# Nanobody replacements against a TonB-dependent receptor plug domain-containing protein

The site on this bacterial TonB-dependent receptor plug domain-containing protein posed a mixed chemical problem. Nonpolar side chains lay beside acidic and basic ones, so a binder had to cover greasy surface while accommodating charges that are costly to remove from water. All structures and outcomes were computed, and none was measured by experiment.

Target: MRIATPLLALLITACATAGGTGSSRDPSVLTQEEIVEANQLNVLDLIRSDRPHWLRIRGSTSLTQEPEIRVYLDGVHAGGVEMLADIATINVEEIHYYDARQAQYRFGVGHVQGAIEVITKRD

Starting nanobody: QVQLVESGGGLVQPGGSLRLSCAASGFTSRVNPNGWYRQAPGKQRELVARFLNENMRIYADSVKGRFTISGDNAKNTVYLQMNSLKPEDTAVYYCNAIKRPRRPGPRYDPYWGQGTQVTVSS

The predicted pose of the binder on its target:
């Protein structure tokens, strides 16, 4: 007496392309998780380590003033890139980058080098 | 509605000192003043100092070592002690508070006072 139900040898070759899943994050945002994982003490060092292209100066020159990346702290202009060194990462929720076009749309004219917005944690 | 009221501005000689105060009124303790900005004639408003918490204060380079921000949470008040004043410190000084969002988002509700004039004249 034979039961002719051959087996379902199912190979679950789930393609474990290891290492590809964590890299699909938004390149214009440093999330809380990424900030913690980077383990840098201040925002400037964090950006230099994880997003160095955000700090690159592009194109045009001024005859009397150098163009700068504008830094925003909780939606209010706070200075240039150098002030990011004064912001401890433990106080930061997210960091956003805006290129010149995006920064003009969000913050208005005068953002030829783009902008960096630091959003602080709630108490 | 929330009102931020600055006080303590005035005319002072170079090298002198002033202490600015900013108090929030007409609102709960969820809107605390925590920043000072200034605007000189013909210039954009710029950060002077911001109080993030007990262990973190931010200053513009032009005022480091001369200005000190402090807060009194019980009074919903922020202070700016200005020492060694220079003519280039002449500006209208504005108190700032930001209502913190419960979640990150594209909107913030900044609150500004009417400003107090500081004039450093030789």
């Amino acid at each position: 007496m034979r039961i002719a139900t051959p087996l379902l040898a199912l190979l679950i070759t789930a393609c474990a392309t290891a290492g590809g899943t964590g890299s699909s994050r938004d390149p214009s945002v440093l999330t809380q998780e990424e900030i913690v994982e980077a383990n840098q003490l201040n925002v400037l060092d964090l950006i230099r380590s994880d997003r160095p292209h955000w700090l690159r100066i592009r194109g045009s020159t001024s005859l009397t003033q150098e163009p700068e990346i504008r830094v925003y702290l909780d939606g209010v202009h706070a200075g240039g890139v150098e002030m990011l060194a004064d912001i401890a990462t433990i106080n930061v929720e997210e960091i956003h980058y805006y290129d010149a076009r995006q920064a003009q749309y969000r913050f208005g004219v005068g953002h030829v080098q783009g902008a960096i917005e630091v959003i602080t944690k709630r108490d | 509605q929330v009102q931020l009221v600055e006080s303590g501005g005035g005319l002072v000689q170079p090298g002198g000192s002033l202490r600015l105060s900013c108090a929030a009124s007409g609102f709960t303790s969820r809107v605390n003043p925590n920043g000072w900005y200034r605007q000189a004639p013909g210039k954009q408003r710029e950060l002077v100092a911001r109080f993030l918490n007990e262990n973190m204060r931010i200053y513009a380079d032009s005022v480091k070592g001369r200005f000190t921000i402090s807060g009194d949470n019980a009074k919903n008040t922020v202070y700016l002690q200005m020492n060694s004043l220079k003519p280039e410190d002449t500006a209208v000084y504005y108190c700032n508070a930001i209502k913190r969002p419960r979640r990150p988002g594209p909107r913030y509700d900044p609150y500004w006072g009417q400003g107090t004039q500081v004039t450093v004249s030789s």

Numbering ran sequentially along each chain, without an antibody scheme. All replacements were in the binder, and the starting nanobody was the first lead.

## The binder loops facing target I87, R122 and D74

Trial 1 combined M56N, R102W and P104Y. In CDR2, M56 had rested against target I87 and N91; in CDR3, R102 had touched target R122, and P104 target E94. The binder carrying these replacements was predicted to underperform the current lead. No reliable pose emerged, so the loss of methionine's nonpolar contact was only a possible cause.

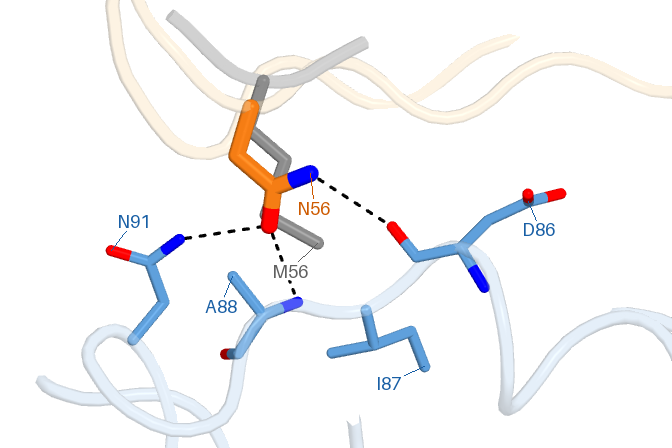
M56N beside target D86, I87, A88 and N91, with the old side chain gray, the new one orange and target residues blue. The close-ups each come from a single predicted structure, whose polar contacts are dashed; some don't hold up in repeat predictions, and the text doesn't count them.

Trial 2 made R30A, R100V, R102E and P104W. CDR1's R30 had no steady partner, R100 had engaged target K121, R122 and D123, and R102 and P104 sat as before. The variant was dropped, with worse predicted binding. It could not be placed confidently, though removing three arginines may have upset the charge match.

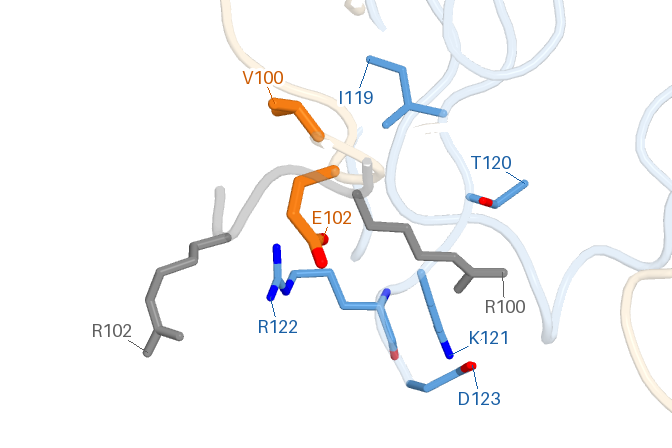
R100V and R102E laid onto the earlier pose, near target I119 through D123.

Trial 3 introduced N32Q, P106R and Y108F. CDR1's N32 had lacked steady contact, the P106 backbone had hydrogen-bonded to target R106, and Y108 had covered target D74 and G75. This variant was predicted to bind far more tightly and became the current lead. F108 additionally reached target I119, while Q32 remained free. Binder R106 only grazed target R106, but binder R107 now lay against it and hydrogen-bonded to its backbone. Shedding tyrosine's hydroxyl plausibly suited the nonpolar isoleucine, although no replacement was tested alone.

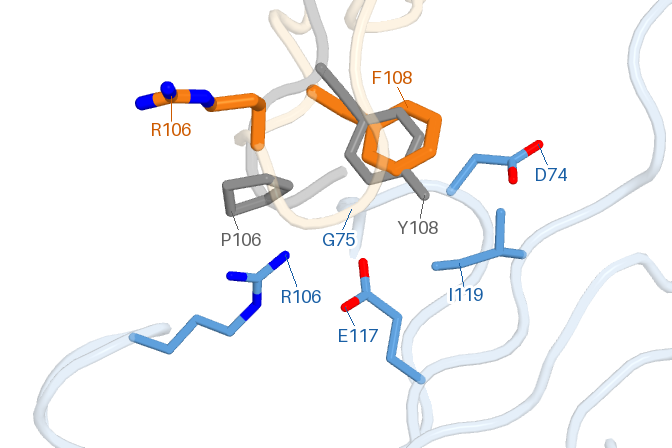
Y108F and P106R near target D74, G75, R106 and I119.

## Target V76 and the surface around M83

Trial 4 combined V31I, I98T, P101V and R102G. CDR3's I98 had lain against target D74 and V76, P101 and R102 had brushed target R122, and V31 had no steady partner. In the model, the set seemed unfavorable to binding. T98 kept only faint contact, the other three had no stable partners, and binder R107 released target R106. The smaller, more polar threonine probably covered valine less well.

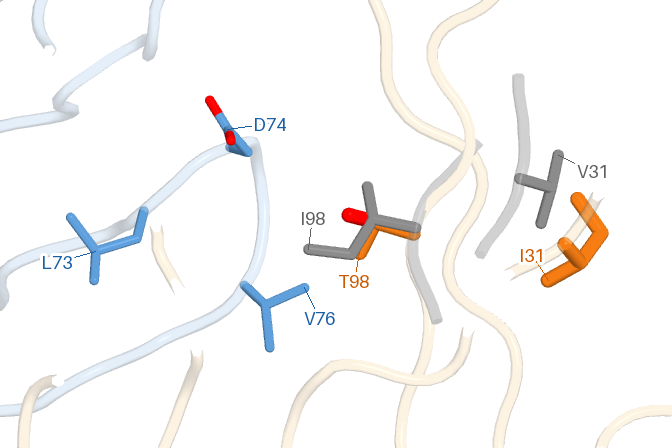
I98T and V31I, with target L73, D74 and V76.

Trial 5 made L52I, I58L, R103P and P104G. In CDR2, L52 had touched target L73 and T120, and I58 target M83 and I87; the CDR3 pair had no steady contacts. This binder outperformed the current lead in predicted binding and replaced it. L58 added target D86, I52 kept only target T120, and P103 grazed target R122. The binder's R106 backbone hydrogen-bonded to target R106 as binder R107 let go. Leucine's different branching may have fitted better, or proline and glycine may have reshaped CDR3.

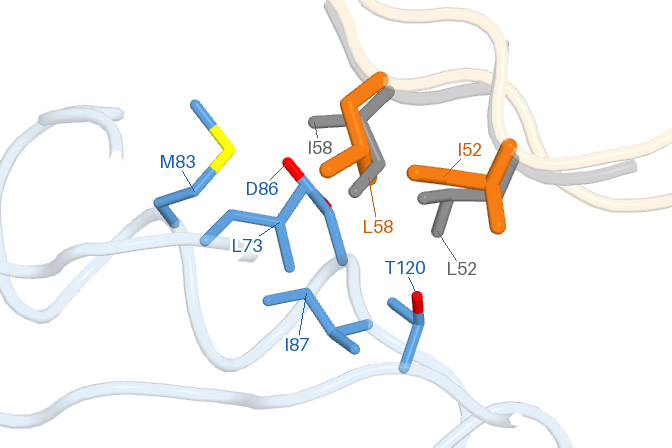
I58L and L52I near target L73, M83, D86, I87 and T120.

Trial 6 introduced M56L, I98T and R107D. M56 had contacted target I87 and N91, I98 target D74 and V76, and R107 nothing consistently. The variant was set aside for weaker predicted binding. L56 preserved its partners and D107 formed a salt bridge with target R106. However, T98 lost target D74, and binder R100 exchanged its bonds to target D74 and T120 for a salt bridge with E93. The new ion pairs apparently did not compensate.

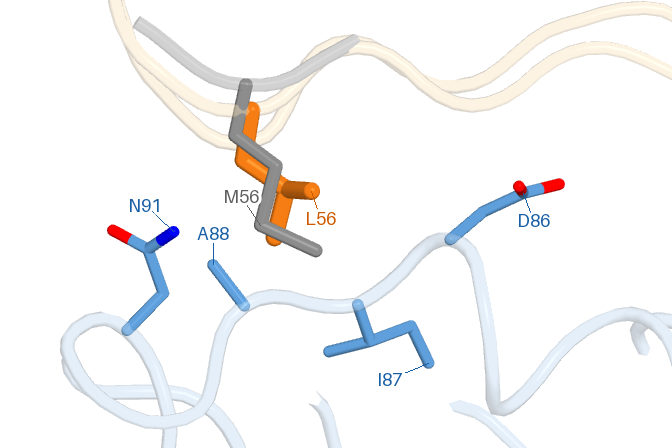
M56L beside target D86, I87, A88 and N91.

Trial 7 combined P33G, R57K and I98T, of which only I98 had held steady contacts, with target D74 and V76. This variant was expected to bind less tightly than the current lead. T98 scarcely reached either residue, and binder R100 again lost its bridge to target D74, although binder Q32 gained contacts nearby. Isoleucine may therefore have helped to position R100.

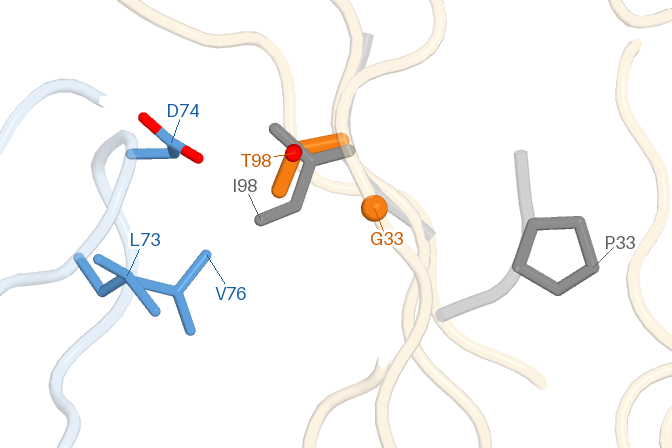
I98T and P33G, with target L73, D74 and V76.

## The surface around target G75 and I119

Trial 8 made I98R, P101Q, R102E and F108Y. I98 had met target D74 and V76, and F108 target D74, G75 and I119. The P101 backbone had hydrogen-bonded to target R122, which R102 brushed. The combination appeared strongly unfavorable to modelled binding. The pose shifted: R98 paired with target D74 while binder R100 lost that bridge, Y108 kept only target I119, and Q101 and E102 made no steady contact. The new arginine may have competed with R100.

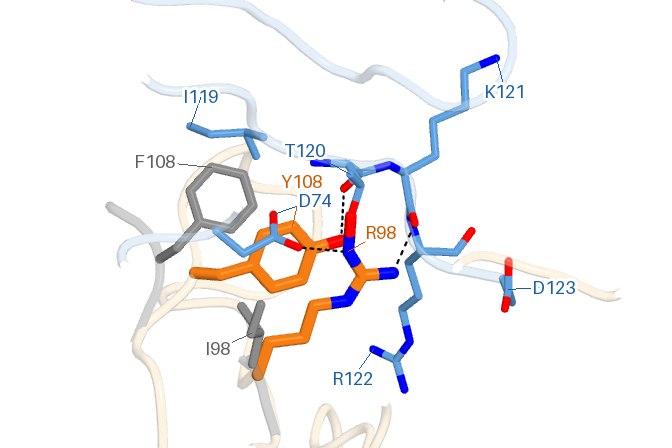
F108Y and I98R near target D74, I119 and T120, with the old binder laid onto the new pose.

Trial 9 introduced L58Y, Y59I, F108L and P110T. L58 had covered target M83, D86 and I87, and F108 its patch at target G75. Y59 had grazed target M83 and D86, and P110 target V76. This binder was predicted to fall far short of the current lead. With no dependable pose, contacts could not explain why, though side-chain size had changed at two packing sites.

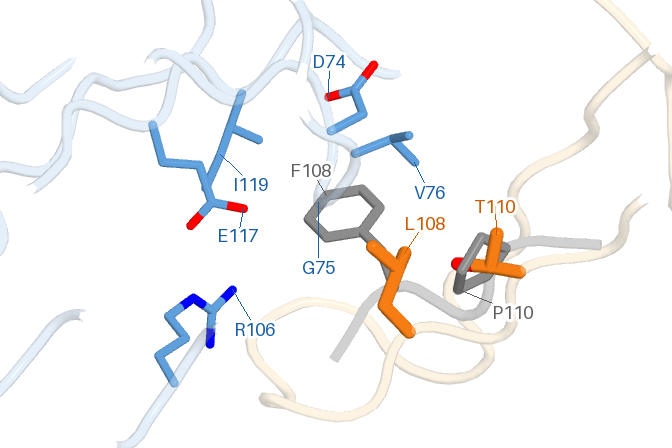
F108L and P110T laid onto the earlier pose, near target D74, G75, V76 and I119.

Trial 10 combined R50D, M56L, R106Q and F108Y. CDR2's R50 had leaned on target L73, and binder R106 had bonded to target R106; M56 and F108 had occupied their patches at target I87 and I119. The variant was dropped, its computed binding far worse. In a shifted pose, D50 bridged to target R122, but L56 lost target I87, Q106 disengaged and Y108 kept only target D74. Framework Y37 also lost its hydrogen bond to target H77. The restored hydroxyl or the charge reversal could have moved the binder.

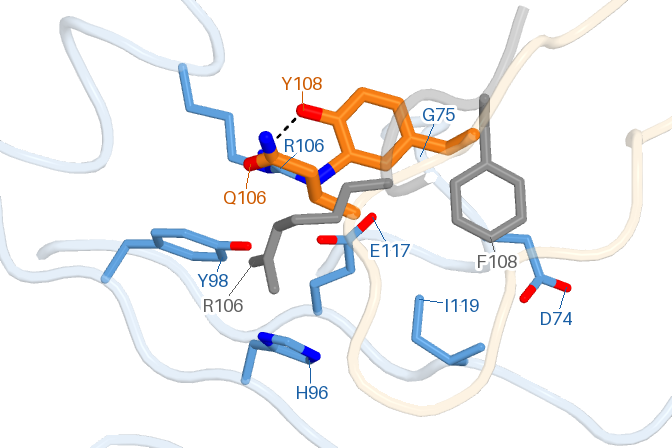
F108Y and R106Q near target D74, G75, R106 and I119.

## Target N91 and the stretch around T120

Trial 11 made N55D, M56L and I98T. N55 had no steady partner, M56 had met target I87 and N91, and I98 target D74 and V76. This variant was predicted to bind much less tightly. D55 grazed target N91 and L56 retained its contacts, while T98 hydrogen-bonded to target R122 instead. Binder R100 again left target D74 for E93, suggesting an unfavorable rearrangement of CDR3.

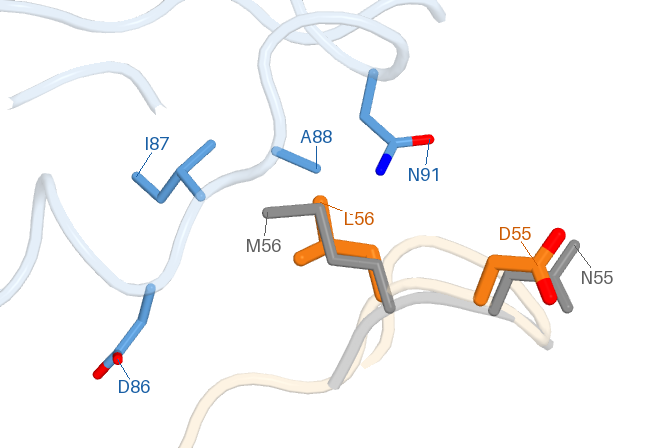
M56L and N55D beside target D86, I87, A88 and N91.

Trial 12 introduced R50K, I98R, R100D and F108R. R50 had touched target L73, I98 and F108 had both contacted target D74, and R100 had bonded to target D74 and T120. These replacements seemed highly unfavorable to predicted binding. No trustworthy pose resulted. Charging two nonpolar positions and offering an acid to an aspartate were plausible causes.

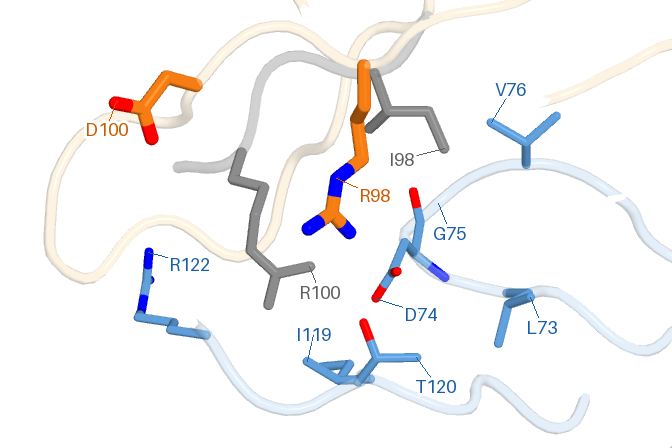
I98R and R100D laid onto the earlier pose, near target D74, V76, T120 and R122.

Trial 13 combined R30S, Q32E, K99E and P101V. Only P101 had a steady contact, its backbone bond to target R122. This binder greatly underperformed the current lead in the prediction. That bond disappeared, S30 merely brushed target R122, and binder R100 lost its bridge to target D74. Neither glutamate found a partner, so any effect of theirs was probably indirect, through charge or loop shape.

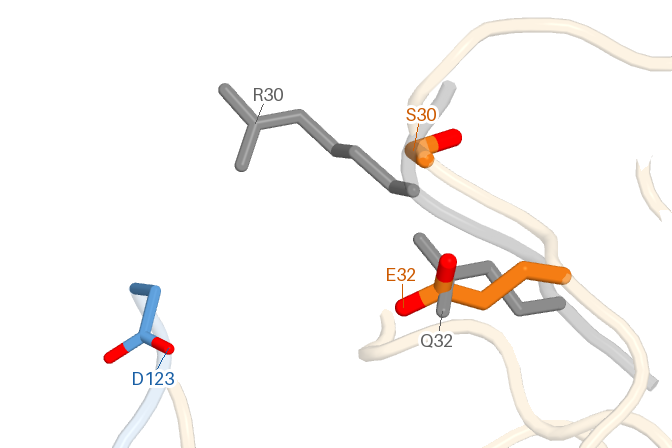
R30S and Q32E, with target D123.

Trial 14 made M56L, Y59F, R100E and R106L. M56 had touched target I87 and N91, and Y59 had grazed target M83 and D86. R100 had bonded to target D74 and T120, and binder R106 to target R106. The variant was discarded for far poorer modelled binding. The CDR2 contacts changed little, but E100 and L106 had no stable partners, and binder P101 lost its bond. Repulsion between E100 and target D74 likely contributed.

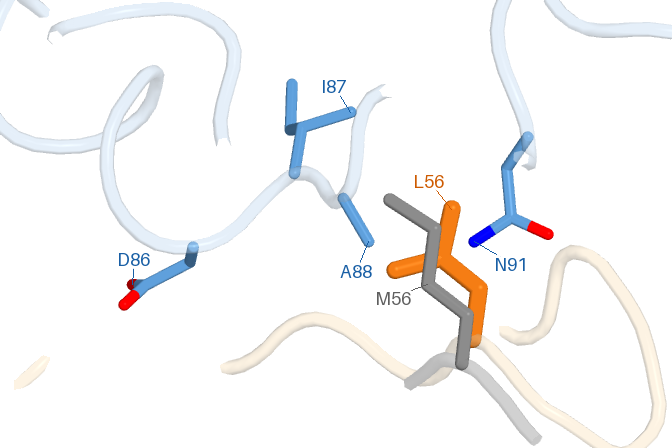
M56L near target D86, I87, A88 and N91.

Trial 15 introduced M56D, Y59F, R106H and F108L. The first three positions had the partners just described, and F108 had covered target D74, G75 and I119. This variant was computed to bind far less tightly. D56 hydrogen-bonded to target N91 and H106 to target E94, but F59 disengaged and L108 retained only target D74. Both D56 and binder L58 lacked contact with target I87, so the polar gains probably failed to repay the lost nonpolar packing.

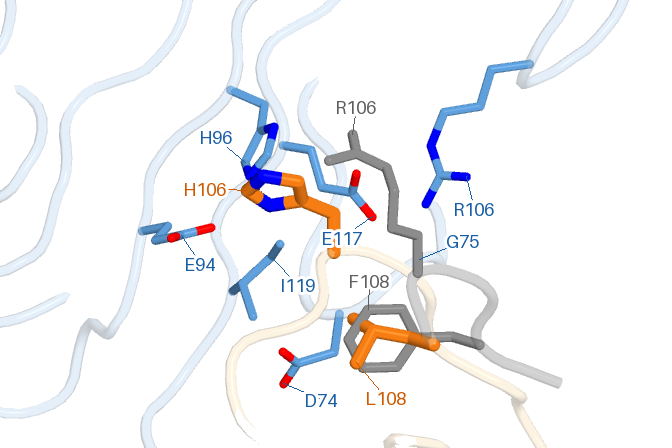
F108L and R106H near target D74, G75, E94, R106 and I119.

## The whole interface

The best design came from trial 5 and carried N32Q, L52I, I58L, R103P, P104G, P106R and Y108F. Its interface was modelled confidently, and its predicted binding was far better than the starting nanobody's.

Final nanobody: QVQLVESGGGLVQPGGSLRLSCAASGFTSRVQPNGWYRQAPGKQRELVARFINENMRLYADSVKGRFTISGDNAKNTVYLQMNSLKPEDTAVYYCNAIKRPRPGGRRFDPYWGQGTQVTVSS

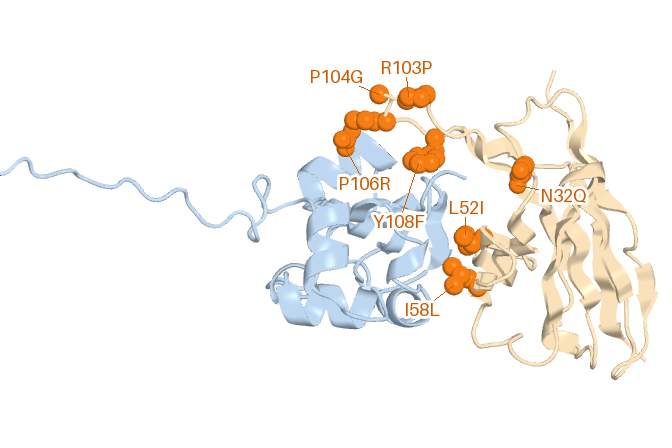
The final complex, with the target pale blue, the binder pale orange and side chains that differ from the start as orange spheres.

The predictions favored nonpolar coverage: phenylalanine at binder position 108 over target G75 and I119, isoleucine at 98 on target V76, and methionine at 56 with leucine at 58 around target I87. They also favored arginine at 100, bonded to target D74 and T120. Framework Y37, L47 and W112 covered target V76 and A78, while binder N53 and K64 supplied polar links to target N91 and D86, respectively.

Designs fared worse in the predictions with threonine or arginine at 98, acids at 100, or tyrosine, leucine or arginine at 108. Because replacements always came in groups, these preferences remained inferences. Overall, the models favored preserving the packing and the R100 bridge over trading them for new salt bridges elsewhere.